# Substitutions in a minibinder against RcdA

The target is RcdA, the regulator of CtrA degradation from Pseudomonadota.

Target sequence: MSNHQFPFTVKLVESLYVEAMVLADEARSYFELTPEDQGLTRHDDIRIDMSCESLRVTTRLMHSIAWLLNQKAYFAGELSLHQLHSRSRSLGKCTSSDPFVVARLPQEAQRLVQETQHLLDRLVRLEKSLEAERLGFVEETALRPAVLQMQARLASELA

Starting binder: MTKEEEVAFLEGFIAFGEGLYERAAYELRRAVRRGRRGDVSEIDDEELEEDLEFFRMFARVVRRRR

All structures and effects on binding here are computed, not measured, and reflect how a prediction model judges the interface.

## p.Phe13Ile

Does position 13, in the binder's first helix, need an aromatic ring? With isoleucine, predicted binding is unchanged. Phe13 lies against target Ala24, Thr58, Leu61 and Met62. Ile13 keeps Ala24 and Met62 and reaches Arg28, while binder Phe9 loses Ala24 and Arg28. A sizeable aliphatic group apparently suffices, but the starting design remains the parent, the best so far.

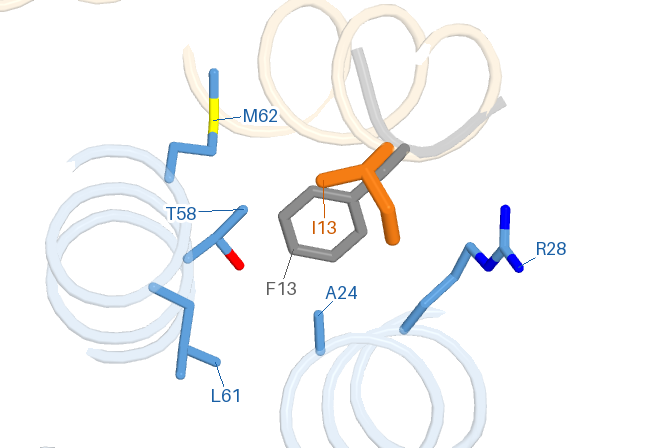
The p.Phe13Ile site, with the old side chain gray, the new one orange, and target Ala24, Arg28, Thr58, Leu61 and Met62 blue. In every panel, a dashed line is a polar contact in that particular model; the text counts only contacts that most of the models share.

## p.Phe9Leu/p.Leu20Lys

What if the first helix loses a ring and gains a charge? Predicted binding is greatly reduced, and the variant cannot be placed reliably. In the parent, Phe9 covers target Met21, Ala24, Asp25 and Arg28, and Leu20 meets Ser54, Leu55 and Thr58. Burying lysine's charge is probably costly, though this step cannot separate the substitutions.

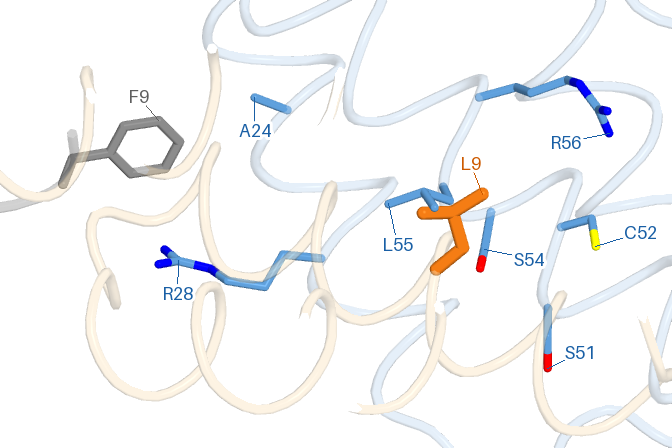
The p.Phe9Leu site, overlaid on the parent's pose, with target residues including Ala24 and Arg28.

## p.Val61Phe

What does a ring do late in the second helix? The variant is predicted to bind about equally well. Val61 only grazes target Arg87, whereas Phe61 rests against both Leu69 and Arg87. The contacts do not explain why this extra packing earns nothing, and valine stays.

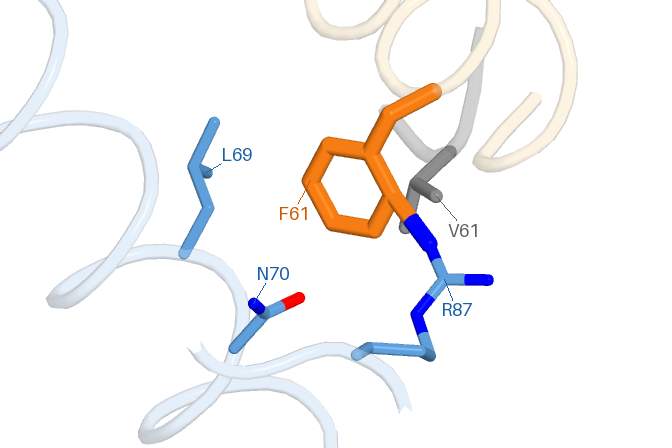
The p.Val61Phe site in the variant's pose, with target Leu69, Asn70 and Arg87.

## p.Gly38Leu/p.Glu42Leu

How do two leucines fare in the binder's loop? Predicted binding is unchanged, so neither is kept. Position 38 has no lasting target contact either way, and Leu42, like the glutamate, only skims the surface around target Cys52 and Arg56. Hydrophobic groups presumably offer little unless they become buried.

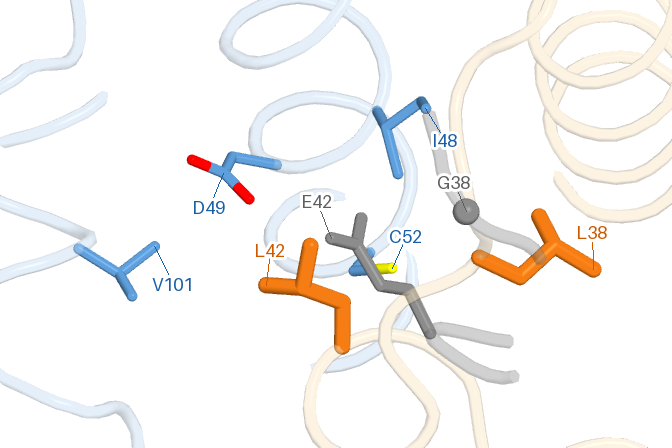
The p.Gly38Leu/p.Glu42Leu sites in the variant's pose, with target Ile48, Asp49, Cys52 and Val101.

## p.Leu10Trp/p.Asp51Gln

What follows from a bulky ring in the first helix and an amide in the second? The modelled interface deteriorates. Leu10 touches target Met21; Trp10 adds Ala24, Ile65 and a hydrogen bond to Tyr17. However, Gln51 gives up aspartate's hydrogen bond to target His63 and salt bridge with Arg89, and binder Phe9, Phe16 and Leu20 all lose some packing. Tryptophan may displace its helix, but either substitution could be responsible.

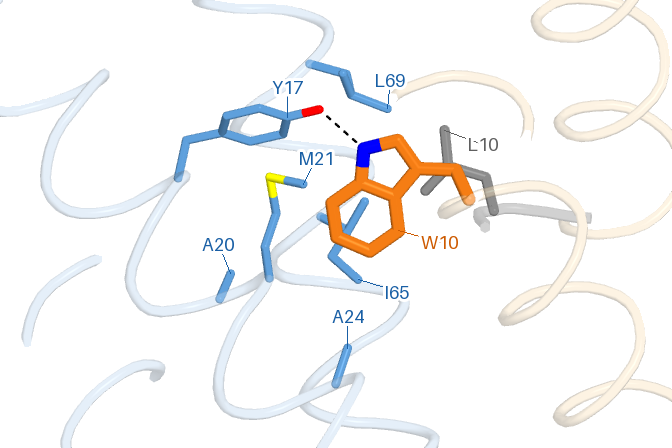
The p.Leu10Trp site, with target Tyr17, Met21, Ala24 and Ile65.

## p.Glu27Leu/p.Asp39Ser

What happens when the first helix and the loop each lose an acid? Predicted binding is improved, and this variant becomes the parent. Position 27 brushes target Arg47, Ile48 and Ser51 before and after, while position 39 has no steady partner. Binder Phe54 gains target Met62, but binder Asp51 loses its bonds to His63 and Arg89. These contacts do not readily explain the gain.

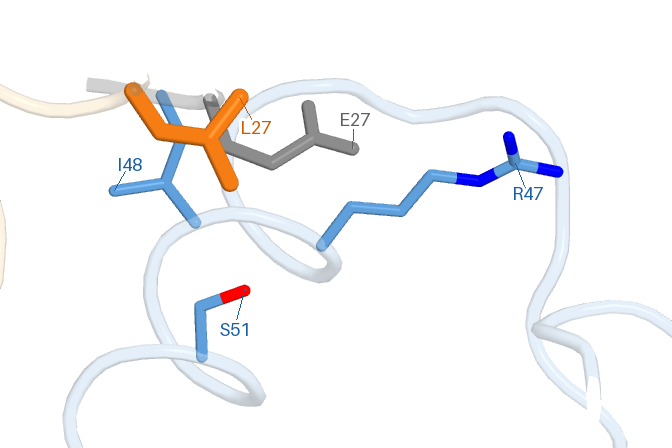
The p.Glu27Leu site, with target Arg47, Ile48 and Ser51.

## p.Val40Asn/p.Glu47His

Do a loop asparagine and a second-helix histidine matter? Predicted binding holds level, and the parent stays. Neither residue at position 40 engages the target steadily. Glu47 hydrogen-bonds to target Thr95, which His47 merely brushes, suggesting that this bond is dispensable.

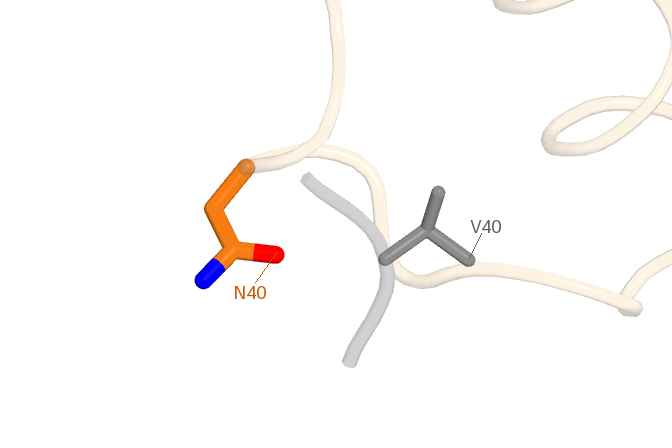
The p.Val40Asn site in the variant's pose, with no target residue near enough to draw.

## p.Phe13Val

Can valine stand in at binder position 13? It is predicted to weaken binding greatly. Val13 retains target Ala24 and Met62 but loses Arg28, Thr58 and Leu61, and binder Leu10 comes away from Met21. Isoleucine was tolerated in the earlier parent, so valine, one carbon smaller, may fall below the bulk this site needs.

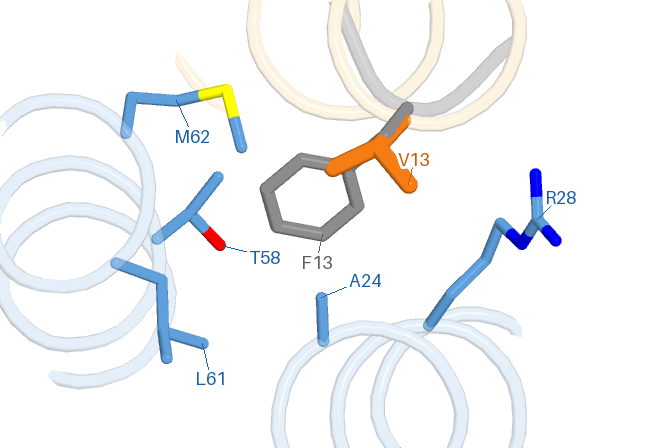
The p.Phe13Val site, with target Ala24, Arg28, Thr58, Leu61 and Met62.

## p.Leu20Asn

What about a polar residue of similar size at binder position 20? Predicted binding is sharply reduced, with no dependable pose. Leu20 sits against target Ser54, Leu55 and Thr58, where an amide would probably shed water without adequate replacement hydrogen bonds. This lone substitution supports the earlier suspicion about lysine.

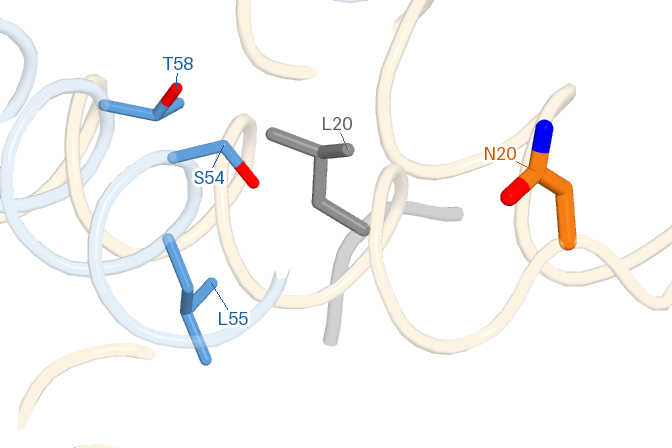
The p.Leu20Asn site, overlaid on the parent's pose, with target Ser54, Leu55 and Thr58.

## p.Leu10Tyr/p.Glu42Asp

How does a first-helix tyrosine do alongside a shorter loop acid? The variant is predicted to bind worse. Tyr10 hydrogen-bonds to target Tyr17, keeps Ile65 and trades Met21 for Leu69. Asp42 loses the backbone hydrogen bond between Glu42 and target Arg56. Neither substitution is isolated, but again a new bond from position 10 accompanies a net loss.

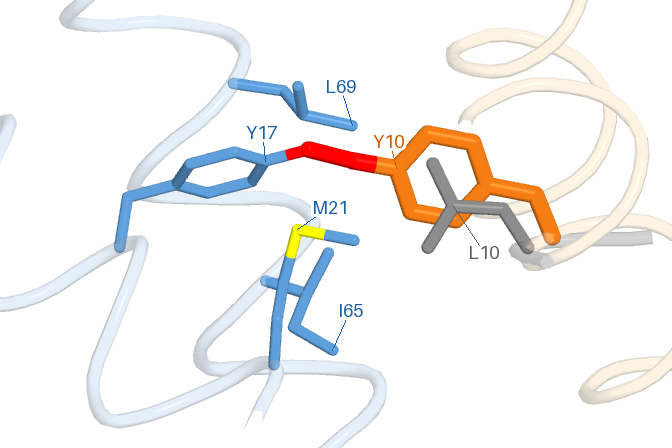
The p.Leu10Tyr site, with target Tyr17, Met21, Ile65 and Leu69.

## p.Gly17Gln/p.Leu28Phe

What comes of enlarging two first-helix residues? The modelled interface deteriorates severely, leaving the binder's placement uncertain. Gly17 lies just within reach of target Leu55, Thr58 and Met62, and Leu28 rests on Cys52. Glycine may permit a close approach that glutamine blocks, although the new ring could also crowd the target.

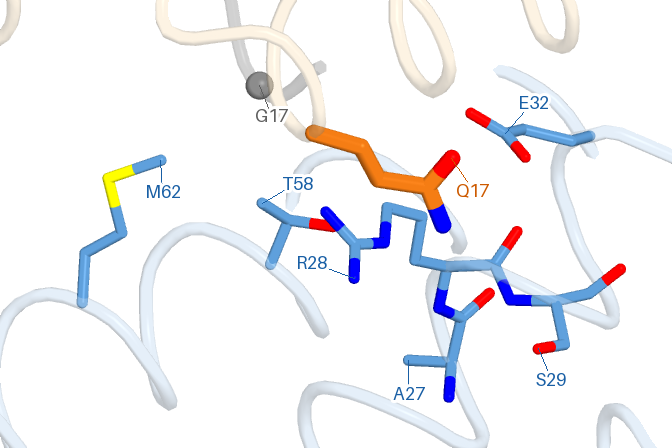
The p.Gly17Gln site, overlaid on the parent's pose, with target residues including Arg28, Thr58 and Met62.

## p.Leu20Ala/p.Phe55Trp

What if bulk shifts from the first helix to the second? Predicted binding is reduced. Ala20 scarcely reaches leucine's former partners, while Trp55 keeps target Met62 and exchanges Thr59 for Ile65. An underfilled site at position 20 would fit the other results there, but tryptophan may contribute.

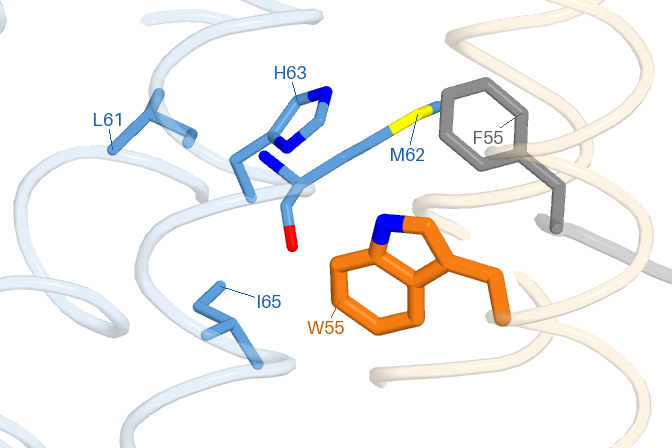
The p.Phe55Trp site in the variant's pose, with target Leu61, Met62, His63 and Ile65.

## p.Ile43Phe

How does an aromatic ring suit loop position 43? It is predicted to strengthen binding and is carried forward. Ile43 meets only target Cys52; Phe43 extends across Cys52, Leu55 and Arg56. Neighbouring binder Glu42 also settles against target Ile48 and Cys52, despite nearing the like-charged Asp49. The broad ring plausibly anchors the loop to this target helix.

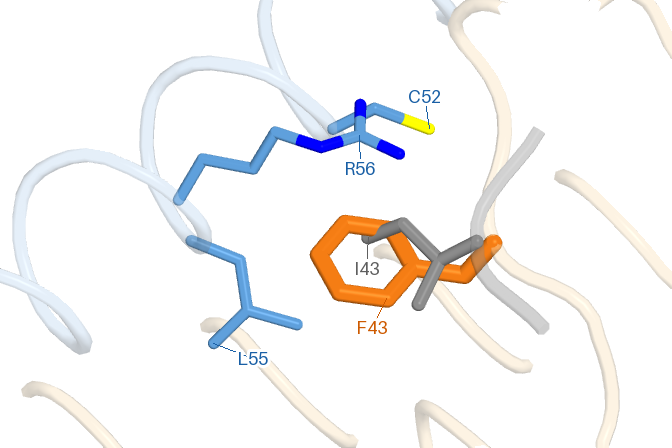
The p.Ile43Phe site, with target Cys52, Leu55 and Arg56.

## p.Asp51Gln/p.Phe55Ile

What if the second helix gives up a charge and a ring? The modelled interface improves, giving a new parent. Asp51 simply touches target Thr59, whereas the longer, neutral Gln51 hydrogen-bonds to it and reaches Leu55. Binder Ile55 keeps Thr59 and Met62 but releases target Leu55, and binder Val61 gains Ala66 and Leu69. The pair may seat the helix better. Credit belongs to them jointly, particularly as Gln51 earlier appeared in a weaker-ranked variant.

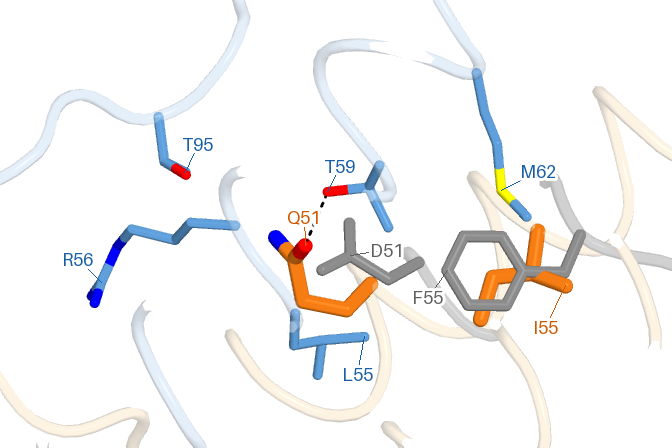
The p.Asp51Gln/p.Phe55Ile sites, with target Leu55, Thr59 and Met62.

## p.Glu42Ala/p.Phe54Ile

What does trimming the loop and second-helix side chains do? Predicted binding is unchanged, and the parent stands. Ala42 removes the acid near target Asp49 but loses Ile48; Ile54 keeps target Thr59 but loses His63. Reduced repulsion may offset the lost packing.

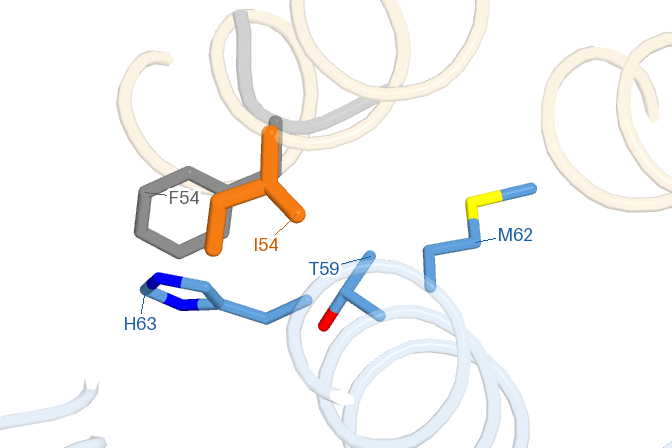
The p.Phe54Ile site, with target Thr59, Met62 and His63.

## p.Gln51Asp/p.Ile55Met

What if aspartate returns to the second helix, now with methionine? The pair is predicted to weaken binding. Asp51 loses target Leu55 and the hydrogen bond to Thr59, and Met55 holds Met62 but not Thr59. Gains elsewhere, including a salt bridge from binder Glu47 to target Arg56, apparently cannot compensate.

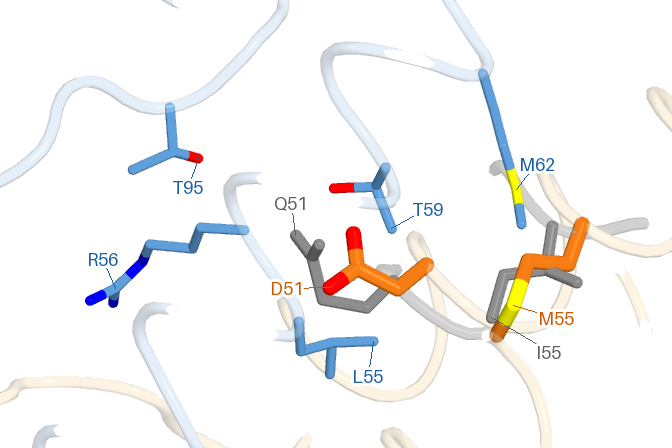
The p.Gln51Asp/p.Ile55Met sites, with target Leu55, Arg56, Thr59 and Met62.

## p.Arg23Glu

Does reversing a first-helix charge matter? Predicted binding stays about the same, and arginine is retained. Arg23 lightly touches target Pro35 and Ser51, and Glu23 grazes only Ser51. Neither has a charged target partner, which probably explains the indifference.

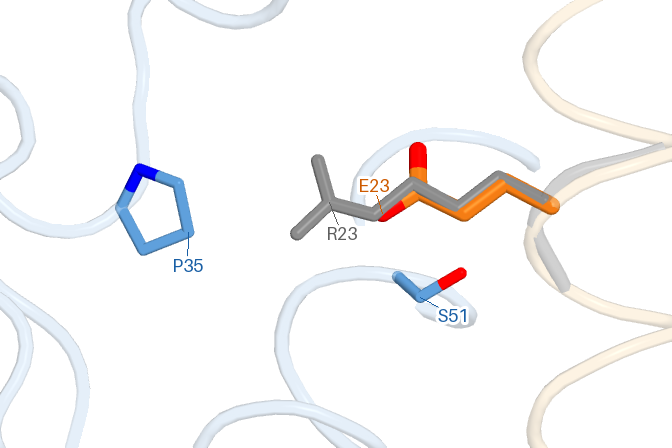
The p.Arg23Glu site, with target Pro35 and Ser51.

## What RcdA wants from a binder

The best design carries p.Glu27Leu/p.Asp39Ser/p.Ile43Phe/p.Asp51Gln/p.Phe55Ile. It is predicted to bind far better than the start, with a confidently modelled interface.

Final binder: MTKEEEVAFLEGFIAFGEGLYERAAYLLRRAVRRGRRGSVSEFDDEELEEQLEFIRMFARVVRRRR

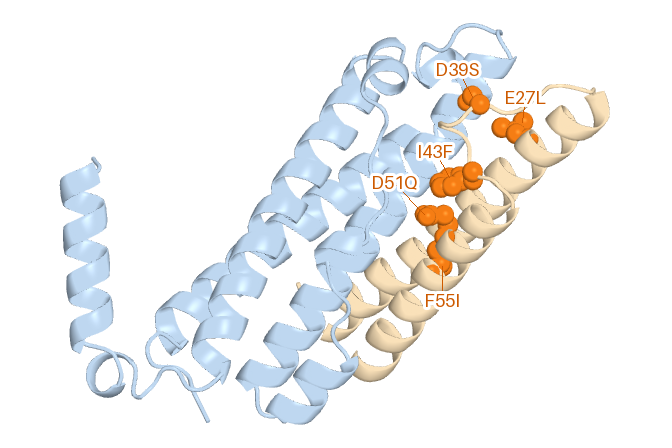
The final complex, with the target pale blue, the binder pale orange and the substituted side chains as orange spheres.

The predictions favor a hydrophobic face on the binder's first helix, built from Phe9, Leu10, Phe13, Phe16 and Leu20. The clearest needs are a nonpolar side chain larger than valine at position 13, facing target Ala24 and Met62, and a leucine-like one at position 20, facing target Ser54, Leu55 and Thr58.

In the loop, they favor a ring at position 43 over target Cys52, Leu55 and Arg56. In the second helix, they favor Gln51 paired with Ile55 around target Thr59. Binder Leu27 and Ser39 are also preferred together, for unclear reasons.

They argue against valine at position 13 and polar residues at position 20. On the weaker evidence of paired substitutions, they also discourage large rings at position 10 and added bulk at positions 17 and 28. An extra contact alone is no guarantee of better predicted binding.